Engineer: The target is a DarT domain-containing protein from Granulicella, possibly a single domain of it: MDVPAFTQLFPKLYHLTFASNLPGIRQHGLLSTTALAKLHGFDEDELRATVTERRRCIQQLHGVTLRDQIPMNEKKMKTCLVGVSIPEWIALLNTKIFFFLSKEKALEFAGKYADYENVLLETDTAGLLTTHAEDATLCRIHPGAFLSNARPRGRNSFIPIAEYLYKKSRDTPAELTLDTAVPNILDISQITTLG

The starting binder is a nanobody, numbered sequentially along the chain rather than by an antibody scheme: QVQLVESGGGVVQTGDSLMLSCTVSGHSFWLYNVGWFRQTPRKQREFVAAIAGVSGSTIYGNSVKGRFTVSRDNAKNMVYLRMNSLKPEDTAVYFCAVLNPLATRRRRVSQYGYWGQGTQVTVSS

The predicted pose of the binder on its target:
Amino acid sequence: MDVPAFTQLFPKLYHLTFASNLPGIRQHGLLSTTALAKLHGFDEDELRATVTERRRCIQQLHGVTLRDQIPMNEKKMKTCLVGVSIPEWIALLNTKIFFFLSKEKALEFAGKYADYENVLLETDTAGLLTTHAEDATLCRIHPGAFLSNARPRGRNSFIPIAEYLYKKSRDTPAELTLDTAVPNILDISQITTLG
Amino acid sequence: QVQLVESGGGVVQTGDSLMLSCTVSGHSFWLYNVGWFRQTPRKQREFVAAIAGVSGSTIYGNSVKGRFTVSRDNAKNMVYLRMNSLKPEDTAVYFCAVLNPLATRRRRVSQYGYWGQGTQVTVSS
Repeated sequence: MDVPAFTQLFPKLYHLTFASNLPGIRQHGLLSTTALAKLHGFDEDELRATVTERRRCIQQLHGVTLRDQIPMNEKKMKTCLVGVSIPEWIALLNTKIFFFLSKEKALEFAGKYADYENVLLETDTAGLLTTHAEDATLCRIHPGAFLSNARPRGRNSFIPIAEYLYKKSRDTPAELTLDTAVPNILDISQITTLG
Repeated sequence: QVQLVESGGGVVQTGDSLMLSCTVSGHSFWLYNVGWFRQTPRKQREFVAAIAGVSGSTIYGNSVKGRFTVSRDNAKNMVYLRMNSLKPEDTAVYFCAVLNPLATRRRRVSQYGYWGQGTQVTVSS
């Protein structure tokens, strides 16, 4: 799929974060969990834990609020993962910045964290891909969500836009991911406090 | 301070293979995202390949995709570039470099902060 066609189909992307993260986003832009940990002076053990281990709850460390998906059965993770171990998969996800392609799915995920003040960034796709088109990948599934009948996933689940085959409605990607910082995220997004 | 030292360059013939090494000094090597670039006289540095520290994920320049493989050994603080099916147009000085933590583009020279001195690769006809 070419980038202009993608942008026309999906003119907005949706990123969830916590309100407590907005000051850092204003200062440094949108960063992956791994990039945040590097920036905020995590020691070796903190970096390794943050990057390669699954967090069971929301964690605050060095002024950064981190979250993972709700805890899941490790047996199901092992049956779904292809060519990667659980720590390798977690590390891969923690190097990425995630955008939902559906506002409804973003709001559904925000509901799972209703005890916290969530913020939705509604991002202009054209503005984002001016810088990131070559590094952006699409995923047919929500890679951090492991349901009882979760589909197979691995390194090959992240497909560059140019290589993504979109011929049928079931080919609709679930998420777009970036491996690099978005310093201008707030310049190209509308901010909505949820709840 | 991070220091990088390339090795393994040399003179080879068209169709040969060669493996370059990059030794990366400093604490926390497993976190470093390392890129390979190459430069010919009167040209800007060209992106060749990169490997992420944490995930191990790799990306390649279009001119080398399918021929070159980047890999790493965190126990030895090393990154490797295996170059197969070498062509005369692969002749260049090859540099390894560490990506800035706030980088926005992994393929851009300006996004890398620490550089090695380079190693010459010459591919004869």

How does it sit?

Analyst: All structures and binding effects here are computed, not measured. In CDR1, binder S28 and W30 hydrogen-bond to target E44, while binder W30 and L31 cover target K38, L47, R48 and V51. CDR2 lies against target A91, L92 and T95. In CDR3, binder L102 rests on target L31 and L39, and the backbone of binder A103 and T104 bonds to target A181 and T180. Binder R106 forms salt bridges with target D135 and D179, and binder R107 with target E134.

Engineer: What happens with L to S at position 31 and R to F at position 105?

Analyst: Predicted affinity falls sharply, with no reliable pose. The leucine lies against target K38 and L47, and the arginine hydrogen-bonds to the backbone of target T131. Serine offers less nonpolar surface and phenylalanine's ring cannot donate that bond, so either could be responsible.

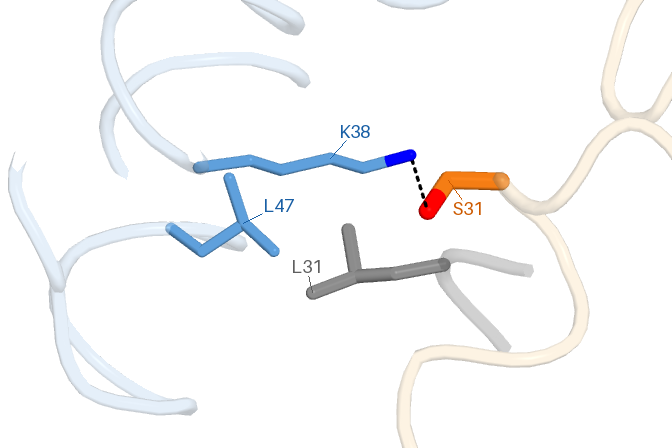
L to S at position 31 near target K38 and L47, with the old side chain gray, the new one orange and target residues blue. Dashes in these pictures mark polar contacts in a single prediction; the text counts only contacts that most of the models share.

Engineer: And A to R at position 52 with T to V at position 104?

Analyst: Predicted affinity rises, and this mutant becomes the parent sequence. Where alanine makes no lasting contact, binder R52 forms salt bridges with target D135 and D179. Binder V104 loses the backbone bond to target T180 but touches target H132 as well as P183. Matching the acidic patch with a positive charge plausibly helps, though valine may contribute.

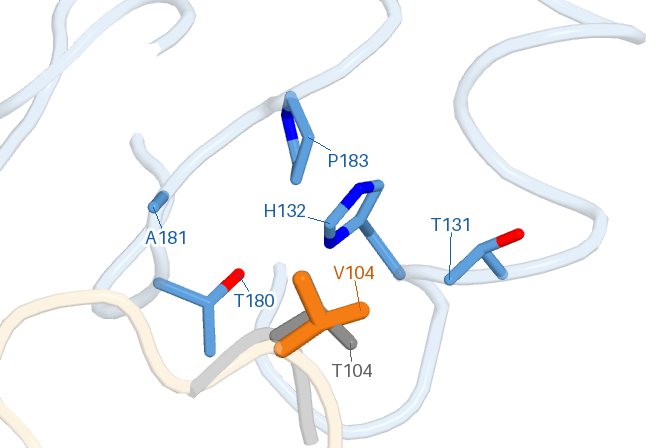
T to V at position 104 near target H132, T180 and P183.

Engineer: What about P to A at position 101 and A to L at position 103?

Analyst: The pair is predicted to weaken binding greatly, leaving the pose uncertain. Binder P101 leans on target K38, and binder A103 only grazes target T180 and A181. Removing proline may loosen the loop, while leucine may crowd it.

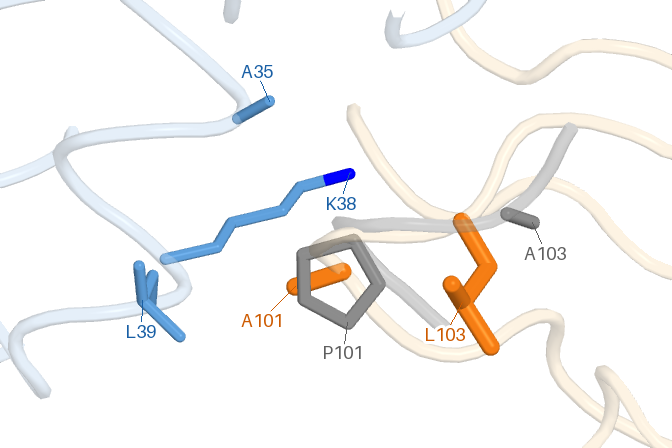
P to A at position 101 and A to L at position 103, overlaid on the parent's pose near target A35, K38 and L39.

Engineer: S to G at position 28, with R to P at position 107?

Analyst: Predicted affinity falls steeply. Glycine still bonds to target E44 through its backbone, but proline loses the salt bridge to target E134, and binder R106 loses its own to target D135. Those charge pairs seem to outweigh new contacts with target A35, K38 and A181.

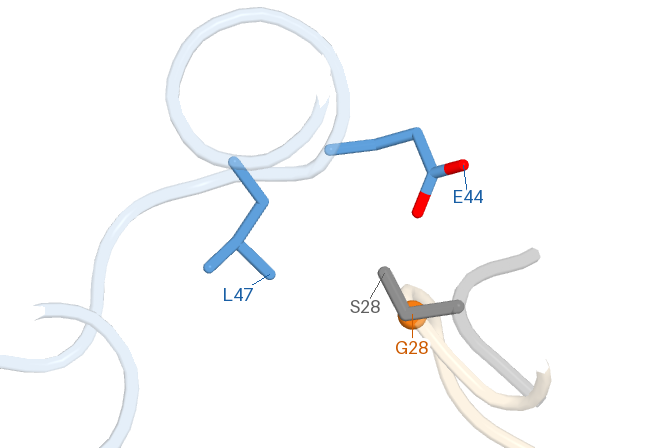
S to G at position 28 near target E44 and L47.

Engineer: How do L to P at position 102 and R to F at position 105 fare?

Analyst: They are predicted to weaken binding severely, and no dependable pose emerges. In the parent sequence, the leucine meets target L31 and L39, and the arginine lies on target T131. Proline would shorten the reach to those leucines and constrain the backbone, although phenylalanine is also suspect.

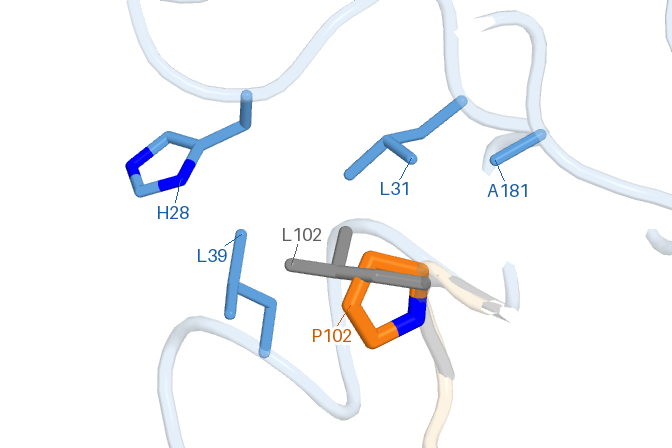
L to P at position 102 near target L31 and L39.

Engineer: Suppose L to P at position 102 comes with N to Q at position 33.

Analyst: Again predicted affinity falls far, without a trustworthy pose. Binder N33 only brushes target K38, and glutamine is chemically similar. That points toward the loss of binder L102's hydrophobic contact, without isolating it.

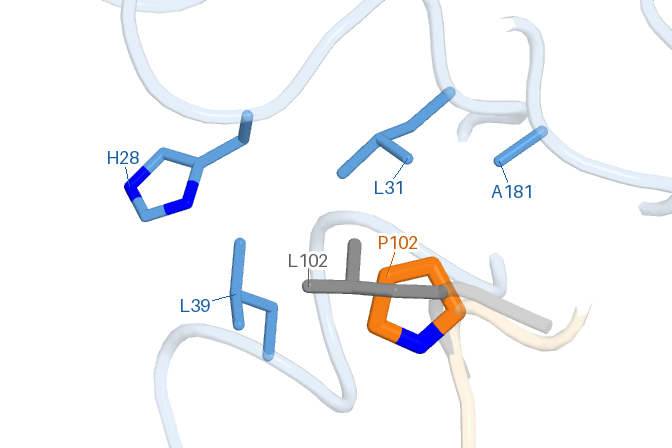
L to P at position 102 amid target H28, L31, L39 and A181.

Engineer: What of R to G at position 52 and V to T at position 104?

Analyst: This mutant is predicted to weaken binding substantially. Binder T104 makes backbone bonds to target H132 and T180, but glycine gives up the arginine's salt bridges to target D135 and D179. The added hydrogen bonds apparently cannot replace that charge pairing.

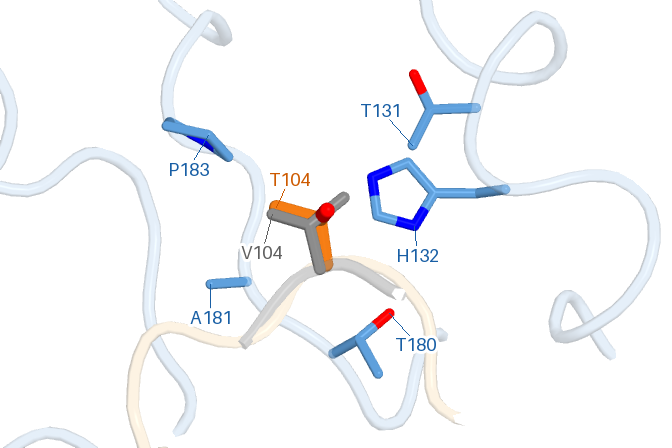
V to T at position 104 near target H132, T180 and P183.

Engineer: L to F at position 31, plus N to W at position 33?

Analyst: Predicted affinity falls heavily, and the binder's placement is unresolved. Binder L31 fits against target K38, L47 and V51, with binder N33 at the edge of the same lysine. Two aromatic rings may be too bulky there.

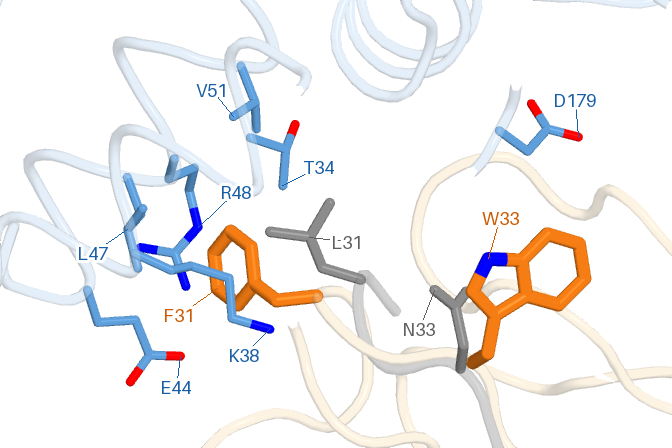
L to F at position 31 and N to W at position 33 near target K38, L47 and V51.

Engineer: And R to L at position 52 with V to P at position 104?

Analyst: There is a large fall in predicted affinity, with no credible pose. Leucine cannot replace arginine's charge beside target D135 and D179. Proline may also distort the stretch where valine meets target H132 and P183.

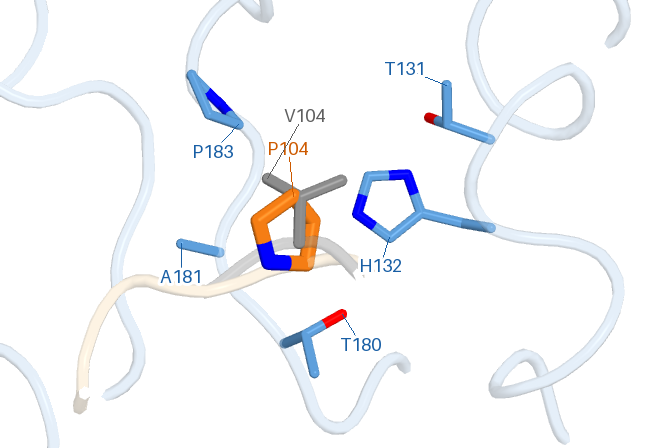
V to P at position 104 near target H132 and P183.

Engineer: What follows from R to P at position 105 and R to D at position 106?

Analyst: Binding is predicted to weaken drastically, and the pose is undetermined. The arginines contact target T131 and D135, respectively. Aspartate would put a negative charge beside an acidic surface, so repulsion is plausible, perhaps compounded by proline's rigidity.

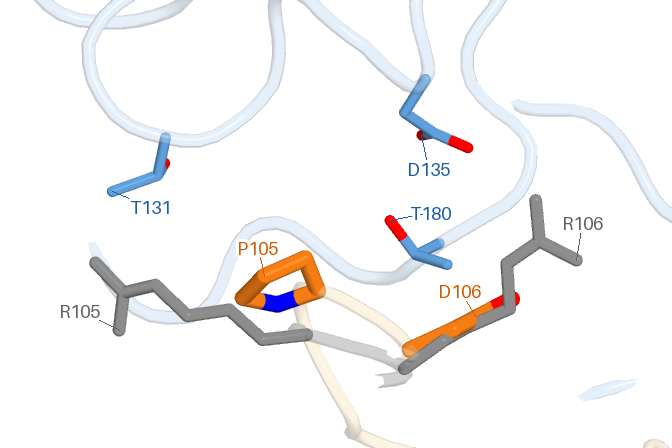
R to P at position 105 and R to D at position 106 near target T131, D135 and T180.

Engineer: S to P at position 28, together with L to G at position 102?

Analyst: Predicted affinity falls sharply, with no settled pose. Proline lacks serine's hydroxyl for bonding to target E44, and glycine has no side chain to cover target L31 and L39. The latter fits the other losses involving binder L102.

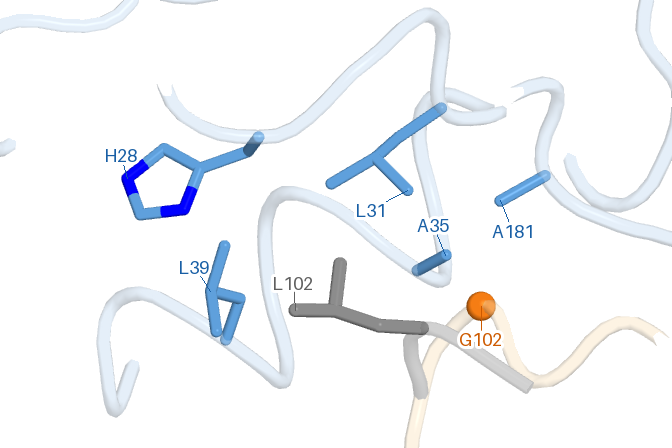
L to G at position 102 near target L31, A35 and L39.

Engineer: How about G to Q at position 26 and S to A at position 28?

Analyst: These substitutions are predicted to strengthen binding, and both join the parent sequence. Neither residue at position 26 holds a steady contact, and alanine loses the hydrogen bond to target E44, so local contacts don't explain it. Elsewhere, binder Y32 gains target K38, binder P101 gains target A35, and binder A103 regains its backbone bond to target A181. The loops may seat better.

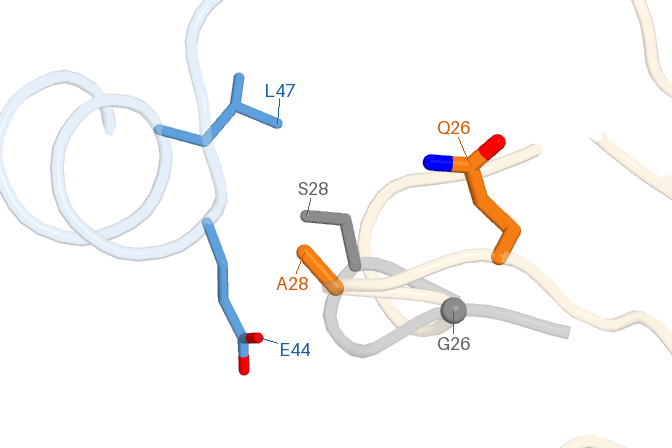
S to A at position 28 and G to Q at position 26, with target E44 and L47.

Engineer: A to R at position 28, with V to Q at position 104?

Analyst: Predicted affinity falls greatly, and the pose becomes unreliable. The alanine skims target E44 and L47, while the valine sits on target P183 and bonds through its backbone to target T180. Either longer, polar replacement may fit poorly.

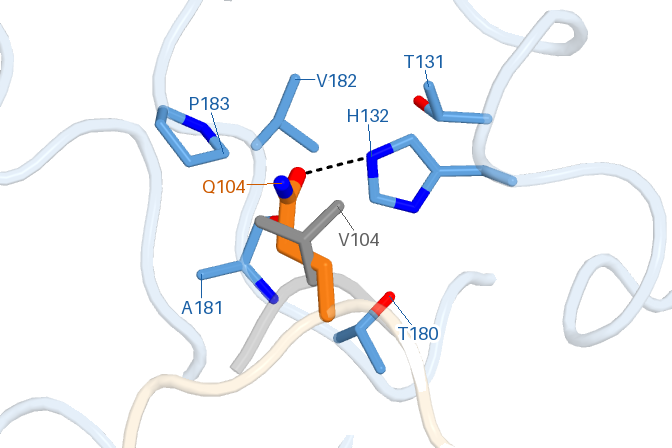
V to Q at position 104 near target H132, T180 and P183.

Engineer: What about A to T at position 28 and V to T at position 104?

Analyst: Predicted affinity is essentially unchanged, so the parent sequence stays. Binder T28 gains packing and a backbone bond with target E44. Binder T104 trades the target T180 bond for contact with target H132, and binder W30 loses target V51. Threonine, shaped like valine, seems tolerable at 104, which implicates glycine 52 in their earlier pairing.

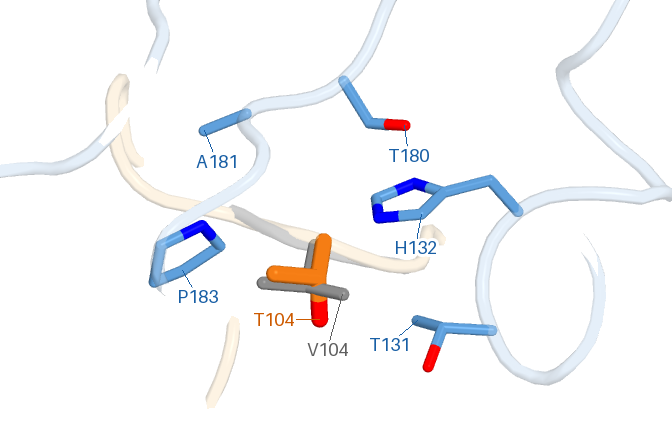
V to T at position 104 beside target T131, H132 and P183.

Engineer: And L to A at position 31 with P to K at position 101?

Analyst: They are predicted to weaken binding considerably. Alanine keeps the backbone bond to target K38 but no longer reaches target L47 and V51. Lysine loses proline's contact with target A35 and sits against the like-charged target K38. Binder W30 also shifts from target T52 and A91 to target L47 and R48. Lost packing and repulsion could both matter.

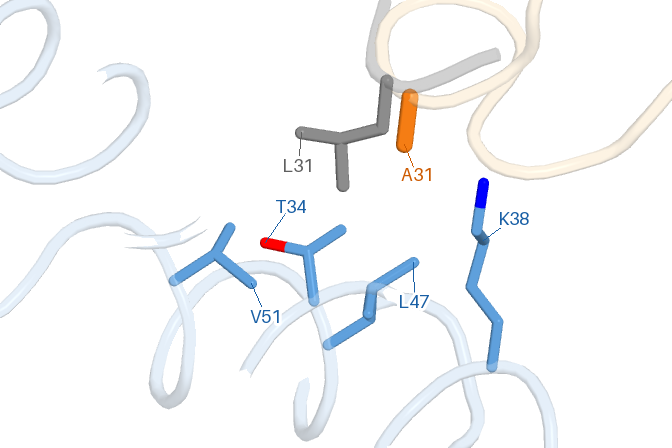
L to A at position 31 near target K38, L47 and V51.

Engineer: G to L at position 56, with R to T at position 105?

Analyst: Predicted affinity rises, and both substitutions are kept. Leucine reaches target R155, where glycine has no stable contact, and binder Y32 gains target L47. Threonine gives up arginine's bonds to the backbone of target T130 and T131, only brushing target D135 and T180. The added packing may compensate, and binder R105 appears dispensable in this setting.

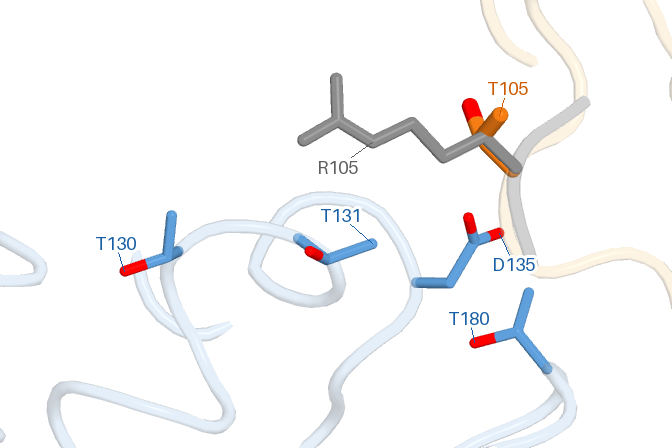
R to T at position 105 near target T130, T131, D135 and T180.

Engineer: Which design comes out best overall?

Analyst: That mutant, whose predicted affinity is far above the start's and whose modelled interface is confident. It carries Q26, A28, R52, L56, V104 and T105: QVQLVESGGGVVQTGDSLMLSCTVSQHAFWLYNVGWFRQTPRKQREFVAAIRGVSLSTIYGNSVKGRFTVSRDNAKNMVYLRMNSLKPEDTAVYFCAVLNPLAVTRRRVSQYGYWGQGTQVTVSS

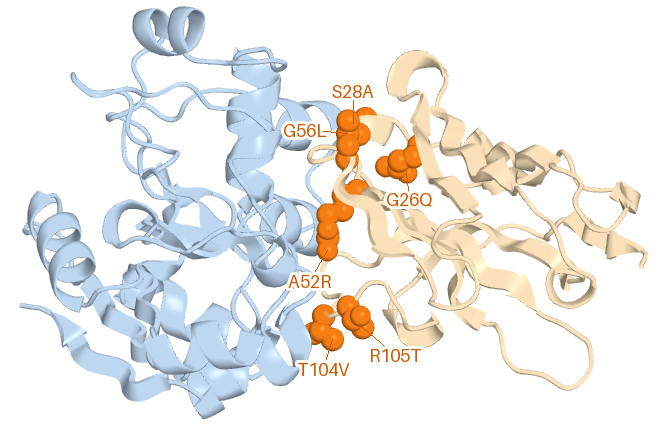
The final complex, with the target pale blue, the binder pale orange and side chains that differ from the start as orange spheres.

Engineer: What does this target want from a binder?

Analyst: The predictions favor positive charge facing target E134, D135 and D179, supplied by binder R52, R106 and R107. They also favor aliphatic packing: binder L31 on target L47 and V51, binder L102 on target L31 and L39, and possibly binder L56 on target R155. Compact residues suit the nearby binder positions, with proline at 101, alanine at 103, valine or threonine at 104, and a small side chain at 28.

Because the substitutions come in pairs, individual roles remain inferences. With that limit, the predictions disfavor removing or reversing those charges, shrinking binder L31 or L102, placing aromatics at 31 and 33 together, and introducing proline at 102, 104, 105 or 107.